# Mutating an antibody Fv against the PX domain of neutrophil cytosol factor 1

A tryptophan in a target loop stood out at this site, with side chains from both antibody chains gathered around it. The target was the PX domain of human neutrophil cytosol factor 1. All structures and outcomes here came from computational predictions assessed at the interface, and none was measured.

Target sequence: TFIRHIALLGFEKRFVPSQHYVYMFLVKWQDLSEKVVYRRFTEIYEFHKTLKEMFPIEAGAINPENRIIPHLPAPKWFDGQRAAENRQGTLTEYCSTLMSLPTKISRCPHLLDFFKVRPDDL

Starting Fv: VH: QVQLQQSGPRLVRPSQTLSLTCAISGDSVSGVIFGWSWIRQSPSRGLEWLGRTYLHSPEDNYYAVSVKSRITVNPDTSRNQFTLQLNSVTPEDTALYYCARLLWDDNDRSYFDYWGQGTLVTVSS VL: QSALTQPASVSGSPGQSITISCTGTSSDIGGYNSVSWYQQHPDKAPKVLLYDVSKRPSGVSSRFSGSKSGNTASLTISGLQAEDQADYHCSSPASPDILVFGGGTKLTVL

Backbone model:
């Protein structure tokens, strides 16, 4: 199983356990099924950190010139909705770049598991 | 428990480089919800934010305009620490220097939740 | 010069309420809702009291409250206690990437 495409649909505000935003991803799978998943920004950054640990050469940890895994920018000082809006463009580019990476990365179990439907997505 | 432990010289001569180290225990410099900052305090200017680094976006280090041309903040994952380097110091750089961890949440709210013990640095001939 | 203006000192008696102001411009306090307040006892590092103008981290007493109107943020301490004697510092973003502090206010409890 692998992912054909990831599109960022937008974000929405949630209130449990406290006020926060989630990002909505449309994930198109190998079998052409499409699923919507919701991820907090901090979950996305934890995914990113783990991905870099799994592929240190491609993360540029050994030689910065070998980096192909995209950066995620540091947060900006904005109101919550404005921050979510700024992250939409960043996340769209990030997902597009992830799907263009070599299949050892773009089809790795960690990436596939991150985008699978969870109970909270239903 | 998380602790930030500072080290470095207490006396630096004018025109030299001030170098301070902040060692982190109880957590990792590579945590995704943490930024790492230096803040200094003097009687005449109060607290002054100097800059921050974020390990996962190393191209997005930000520094206060007043020191931007002279300052570098670097994380060091192998030693679980981060450093301050301030070049070409003058007596106006005399201050109590703190390192601090910037915590931020999913709504881009942030505050400094852990601080080092402080290092009083005097810049004098 | 500090970017944000606070009174140099304030005082109050136990049990009273006091308010500390923090005044900036439309480019910092007026443009952002990310005002924070820090308490600093002598010879100690600052400790956060409030963030996002009025929100308290876990463990901070409800005696500390905050508000903002235009370019001025305010910290109010109700039921003043001897241990509240400390320095108080405000902070705000001044741009998407720059943070600034006030000059600090010394609170004396009489």
């Amino acid at each position: 199983t692998f992912i054909r495409h990831i599109a960022l649909l937008g974000f929405e505000k949630r209130f449990v356990p406290s006020q926060h935003y989630v990002y909505m991803f449309l994930v198109k799978w190998q079998d052409l099924s499409e699923k919507v998943v919701y991820r907090r920004f901090t979950e996305i950054y934890e995914f990113h950190k783990t991905l870099k640990e799994m592929f240190p050469i491609e993360a540029g940890a050994i030689n910065p010139e070998n980096r192909i895994i995209p950066h995620l920018p540091a947060p900006k000082w904005f109101d919550g909705q404005r921050a979510a809006e700024n992250r939409q463009g960043t996340l769209t580019e990030y997902c597009s770049t992830l799907m263009s990476l070599p299949t050892k990365i773009s089809r790795c179990p960690h990436l596939l598991d991150f985008f699978k439907v969870r109970p909270d997505d239903l | 428990q998380v602790q930030l432990q500072q080290s470095g010289p207490r006396l630096v001569r004018p025109s030299q480089t001030l170098s301070l180290t902040c060692a982190i225990s109880g957590d990792s410099v590579s945590g995704v919800i943490f930024g790492w900052s230096w803040i200094r305090q003097s009687p005449s200017r109060g607290l002054e934010w100097l800059g921050r680094t974020y390990l996962h976006s190393p191209e997005d280090n930000y520094y206060a305009v007043s020191v931007k041309s002279r300052i570098t903040v670097n994380p060091d994952t192998s030693r679980n620490q981060f450093t301050l380097q301030l070049n070409s110091v003058t007596p106006e750089d005399t201050a109590l220097y703190y390192c601090a961890r910037l915590l931020w949440d999913d709504n881009d709210r942030s505050y400094f939740d852990y601080w080092g013990q402080g290092t009083l640095v005097t810049v004098s001939s | 010069q500090s970017a944000l203006t606070q009174p140099a000192s304030v005082s109050g008696s136990p049990g009273q309420s006091i308010t500390i102001s923090c005044t900036g411009t439309s480019s910092d306090i007026g443009g952002y809702n990310s005002v924070s307040w820090y308490q600093q006892h002598p010879d100690k590092a600052p400790k956060v009291l409030l963030y996002d103008v009025s929100k308290r981290p876990s463990g901070v007493s409800s005696r500390f409250s905050g508000s903002k109107s235009g370019n001025t943020a305010s910290l109010t301490i109700s039921g003043l206690q001897a241990e509240d004697q400390a320095d108080y510092h405000c902070s705000s973003p001044a741009s998407p990437d720059i943070l600034v502090f006030g000059g600090g206010t010394k609170l004396t409890v009489l």

Antibody residues are marked heavy or light and numbered sequentially along each chain; all others belong to the target. At the start, heavy Leu102 and Ser110 and light Tyr32, Pro93 and Leu99 surrounded that tryptophan, Trp77. Heavy CDR-H2 followed the loop leading to it, while heavy Asp106 paired with target Arg40.

## Heavy Asn107 to Asp

Mutating heavy Asn107 to Asp was predicted to leave binding about the same. In CDR-H3, the asparagine had grazed target Gln19 and His20, whereas the aspartate rested against Gln19. Its charge found no salt-bridge partner, and the starting Fv remained the working design.

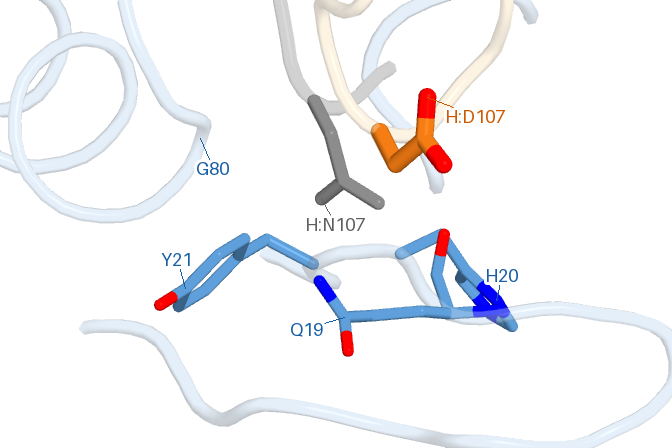
Heavy Asn107 (gray) to Asp (orange), with target Gln19, His20, Tyr21 and Gly80 in blue. Each close-up shows one of several predicted models, with close polar atoms joined by dashes; the text counts only contacts that most of the models share.

## Heavy His56 to Asp

Heavy His56 to Asp made little difference to predicted binding. The CDR-H2 histidine had lain against target Lys49 and hydrogen-bonded to Lys52. Aspartate formed salt bridges with Lys52 and Arg67 and hydrogen bonds with His48, His71 and Leu72. The pose also shifted, with heavy Ile33 gaining packing as heavy Val32 lost it, so gains and losses may have cancelled. The mutation was not kept.

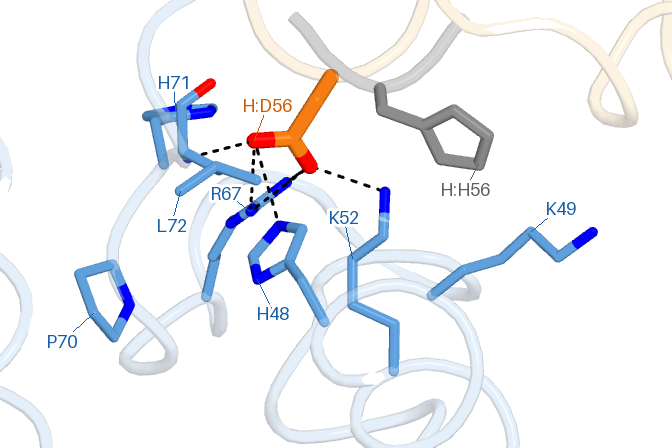
Heavy His56 to Asp among target His48, Lys49, Lys52, Arg67 and His71.

## Heavy His56 to Lys

The heavy His56 to Lys variant was predicted to impair binding severely. No reliable complex emerged to show what replaced the histidine's contacts. Since aspartate was tolerated, repulsion from target Lys49 and Lys52 was a plausible cause.

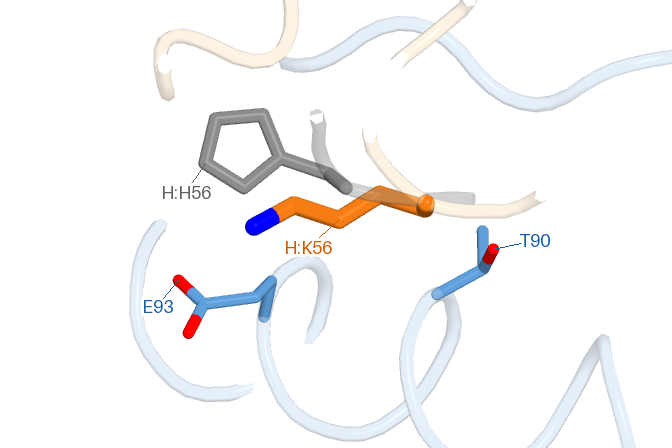
Heavy His56 to Lys, with the old binder laid onto the new pose and target Thr90 and Glu93 drawn.

## Heavy Asp60 to Val

A large impairment of binding was predicted for heavy Asp60 to Val. Aspartate had sat against target Pro73 and hydrogen-bonded to the Ala74 backbone. Valine's side chain cannot make such a bond, which may explain the loss, although this variant could not be placed with confidence.

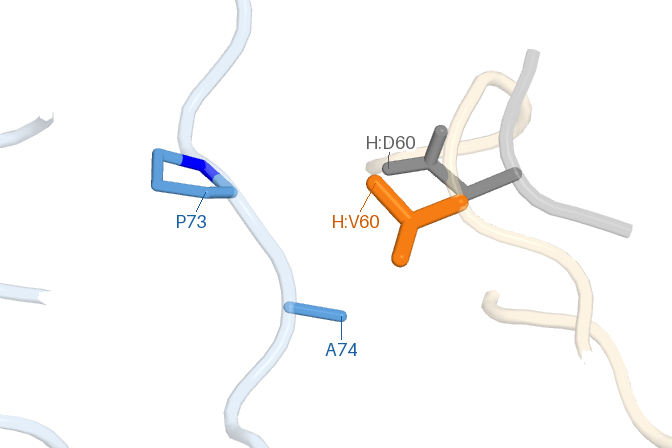
Heavy Asp60 to Val beside target Pro73 and Ala74.

## Heavy Asn107 to Leu

With heavy Asn107 to Leu, predicted binding hardly moved. Where asparagine had only skimmed the surface, leucine packed against target Gln19, His20, Tyr21 and Gly80 and made a backbone hydrogen bond with Gly80. Heavy Tyr62 and Asp106 lost hydrogen bonds elsewhere, perhaps offsetting this, and the working design stayed unchanged.

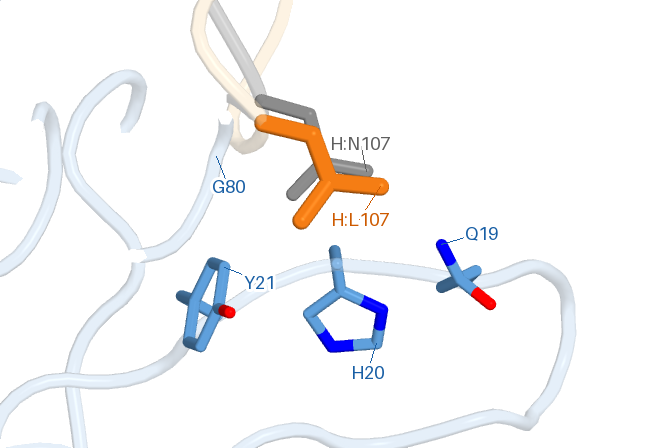
Heavy Asn107 to Leu with target Gln19, His20, Tyr21 and Gly80.

## Heavy Trp104 to Asp

Changing heavy Trp104 to Asp was predicted to impair binding greatly. The CDR-H3 tryptophan had leaned on target Pro75, and the variant had no dependable pose. A small, charged side chain was probably a poor substitute for a broad ring against proline.

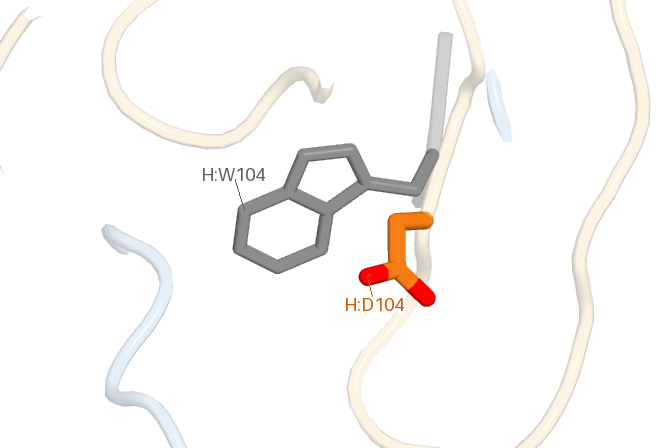
Heavy Trp104 to Asp, with the old binder laid onto the new pose and no target residue near enough to draw.

## Heavy Phe34 to Asp

Heavy Phe34 to Asp was predicted to improve binding greatly, and this variant became the working design. Neither residue at this CDR-H1 position held a steady target contact. Nearby, heavy Ile33 gained packing against target Phe41, Tyr45 and Pro75, while heavy Val32 left Tyr45, Glu46 and Lys49.

The loop may have rearranged to seat the isoleucine in a hydrophobic patch. However, the same exchange had accompanied heavy His56 to Asp without benefit, so these contacts were at most a partial explanation.

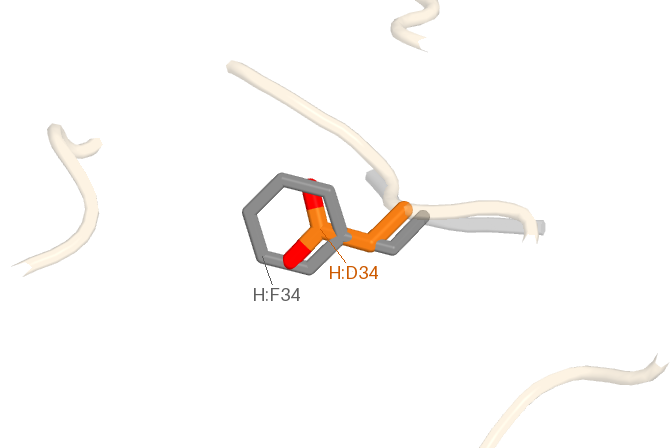
Heavy Phe34 to Asp, with no target residue close enough to show.

## Heavy Asp34 to Leu

Taking heavy Asp34 to Leu was predicted to impair binding sharply, so aspartate stayed. Leucine likewise made no lasting target contact, but the exchange reversed: heavy Val32 regained its packing and heavy Ile33 lost its new contacts. Both hydrophobic residues tried here thus seemed to favor the original loop arrangement.

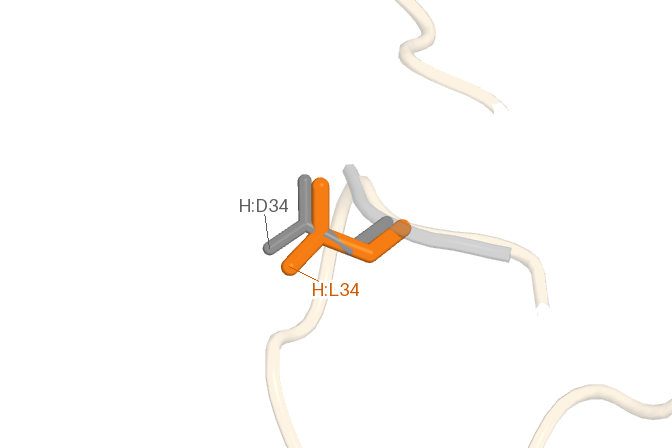
Heavy Asp34 to Leu, with no target residue within drawing range.

## Light Asn33 to Lys

No appreciable change in binding was predicted for light Asn33 to Lys. In CDR-L1, asparagine had brushed target Asp79, and lysine only brushed Asp79 and Gly80. The opposite charges formed no salt bridge, and the mutation was set aside.

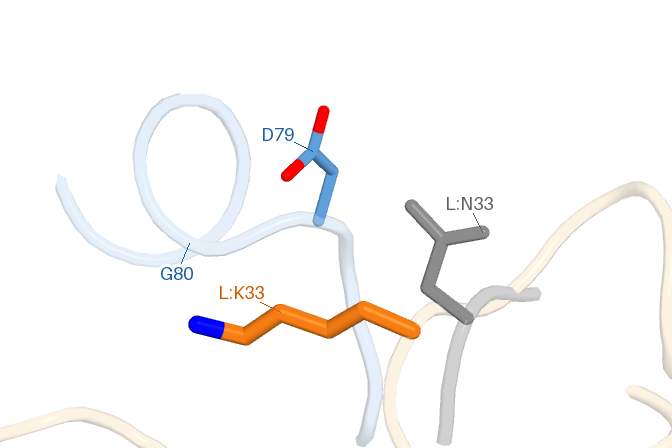
Light Asn33 to Lys near target Asp79 and Gly80.

## Heavy Ile33 to Trp

Predicted binding was badly impaired by heavy Ile33 to Trp. Isoleucine had fitted against target Phe41, Thr42, Tyr45 and Pro75. Tryptophan lost Tyr45 and hydrogen-bonded to Thr42, while heavy Asp106 lost bonds to Thr42 and the Phe41 backbone. The larger ring may have crowded the patch and disturbed this adjoining polar network.

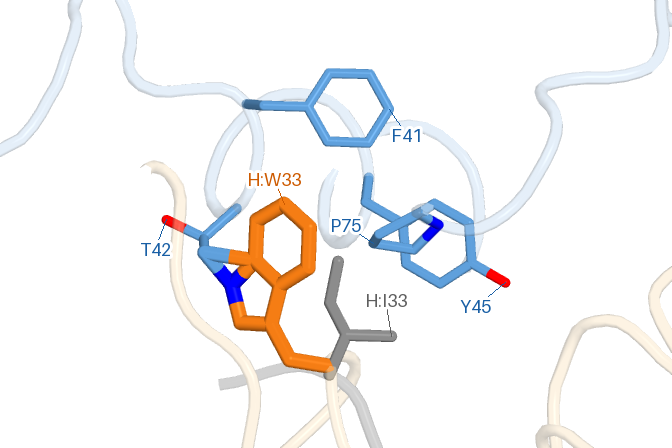
Heavy Ile33 to Trp with target Phe41, Thr42, Tyr45 and Pro75.

## Heavy Val29 to Pro

The mutation heavy Val29 to Pro was predicted to improve binding slightly and joined the working design. Neither residue touched the target consistently, though heavy Tyr62 recovered a hydrogen bond to target Lys76. Proline may have stiffened CDR-H1, but the contacts did not establish a cause.

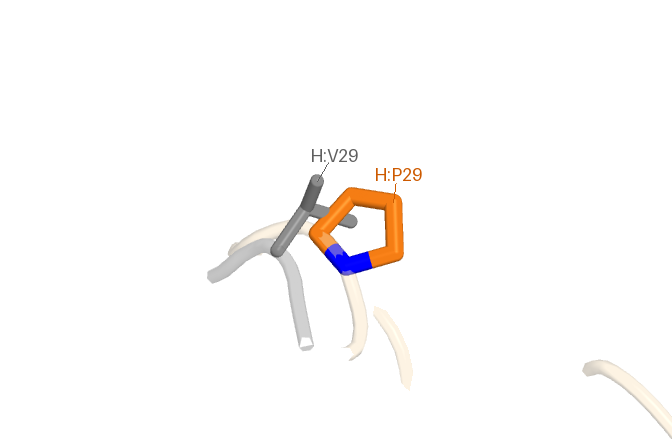
Heavy Val29 to Pro, with no target residue near enough to appear.

## Heavy Asn107 to Ser

Binding was predicted to improve with heavy Asn107 to Ser, which was carried forward. Asparagine by then packed against target Gln19, and serine instead hydrogen-bonded to that residue's backbone. Heavy Trp104 also moved from target Lys76 and Trp77 to Phe41, Thr42 and Arg87. A compact hydroxyl side chain may have suited this spot, although aspartate and leucine had been tried in an earlier background.

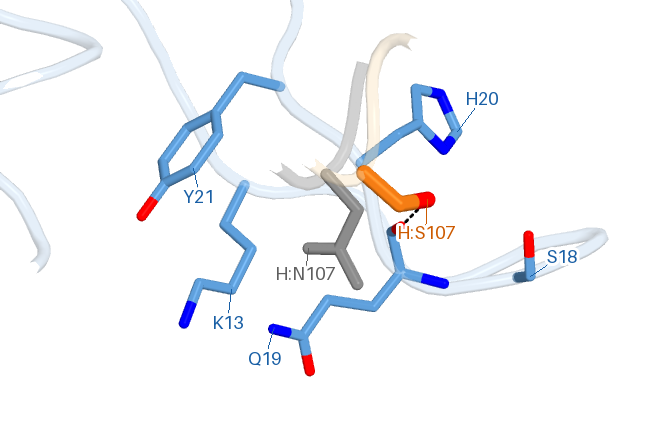
Heavy Asn107 to Ser beside target Ser18, Gln19, His20 and Tyr21.

## Heavy Ser107 to Thr

Heavy Ser107 to Thr was predicted to be roughly neutral for binding, and serine was retained. Threonine lacked the bond to target Gln19 and only grazed Ser18, Gln19 and His20, while heavy Trp104 left Phe41 and Thr42. Neither that bond nor that packing therefore seemed to explain serine's advantage over asparagine.

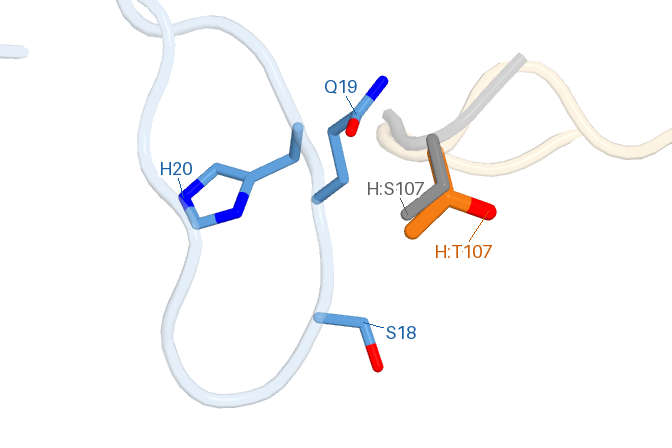
Heavy Ser107 to Thr with target Ser18, Gln19 and His20.

## Light Asp97 to Thr

Predicted binding held about level after light Asp97 to Thr. A CDR-L3 salt bridge with target Lys76 gave way to packing against the same lysine, suggesting that the charge pair was dispensable. The working design kept aspartate.

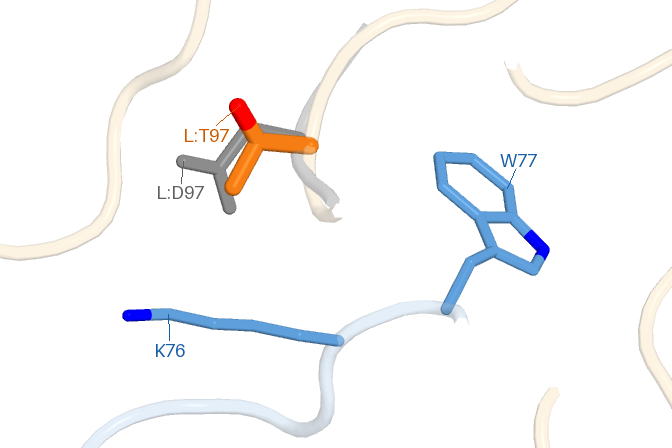
Light Asp97 to Thr next to target Lys76 and Trp77.

## Heavy Asp106 to Val

For heavy Asp106 to Val, the prediction was strongly impaired binding. Aspartate had formed a salt bridge with target Arg40 and hydrogen bonds to the Thr42 side chain and the backbones of Tyr21, Phe41 and Thr42. Valine merely rested against Arg40. Losing the carboxylate probably undid this network.

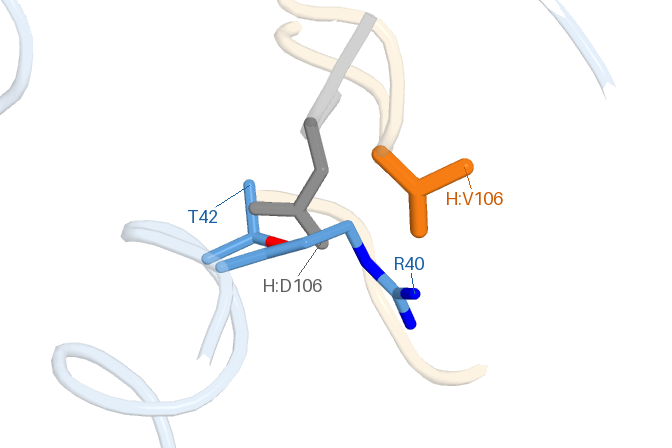
Heavy Asp106 to Val near target Arg40 and Thr42, with the old binder laid onto the new pose.

## Heavy Asp108 to Gly

Mutating heavy Asp108 to Gly was predicted to impair binding slightly. Aspartate had paired with target Arg87, whereas glycine held no steady contact. The lost salt bridge, or a more flexible CDR-H3, could have accounted for the small cost.

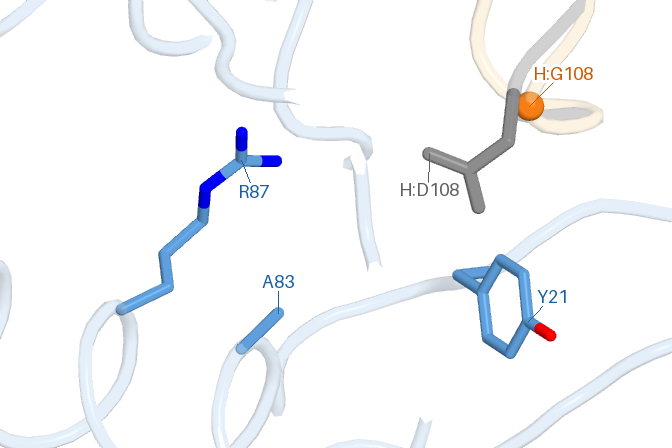
Heavy Asp108 to Gly with target Tyr21, Ala83 and Arg87.

## Heavy Asp106 to Leu

Heavy Asp106 to Leu was predicted to impair binding severely. Leucine packed against target Thr42 and Glu43 and bonded to Arg40 through its own backbone, but lacked aspartate's salt bridge and its hydrogen bonds to Tyr21, Phe41 and Thr42. As with valine, nonpolar contact apparently could not replace them.

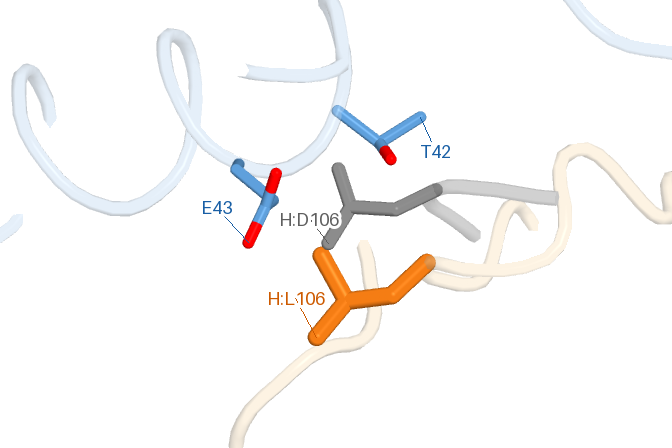
Heavy Asp106 to Leu near target Thr42 and Glu43, with the old binder laid onto the new pose.

## The final design

The best design overall combined heavy Val29 to Pro, heavy Phe34 to Asp and heavy Asn107 to Ser. It was predicted to bind far better than the starting Fv, and its interface was modelled with confidence.

Final Fv: VH: QVQLQQSGPRLVRPSQTLSLTCAISGDSPSGVIDGWSWIRQSPSRGLEWLGRTYLHSPEDNYYAVSVKSRITVNPDTSRNQFTLQLNSVTPEDTALYYCARLLWDDSDRSYFDYWGQGTLVTVSS VL: QSALTQPASVSGSPGQSITISCTGTSSDIGGYNSVSWYQQHPDKAPKVLLYDVSKRPSGVSSRFSGSKSGNTASLTISGLQAEDQADYHCSSPASPDILVFGGGTKLTVL

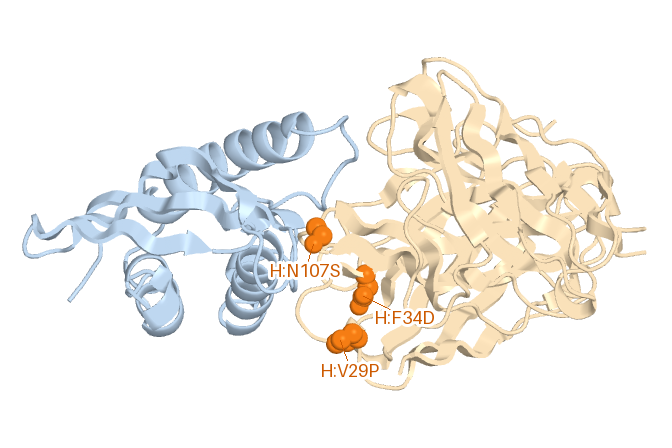
The whole final complex, with the target pale blue, the binder pale orange and the mutated side chains as orange spheres.

## What the predictions favored

The predictions favored a carboxylate at heavy 106, facing target Arg40, Phe41 and Thr42. Beside it, they favored isoleucine at heavy 33 against target Phe41, Tyr45 and Pro75, and tryptophan at heavy 104. Heavy Asp60 held the target Ala74 backbone, and heavy Asp108 appeared to help modestly through target Arg87. Target Trp77 ended up surrounded by heavy Arg52 and Leu102 and light Tyr32, Pro93 and Leu99, although these positions were never varied.

Residues without steady target contact mattered too: aspartate at heavy 34 gave the largest predicted gain, and proline at heavy 29 a slight one. Serine or threonine suited heavy 107, while light 33 tolerated lysine and light 97 threonine.

The predictions disfavored hydrophobic residues at heavy 34, 60 and 106, tryptophan at heavy 33, aspartate at heavy 104, and a lysine at heavy 56 facing the target's own lysines.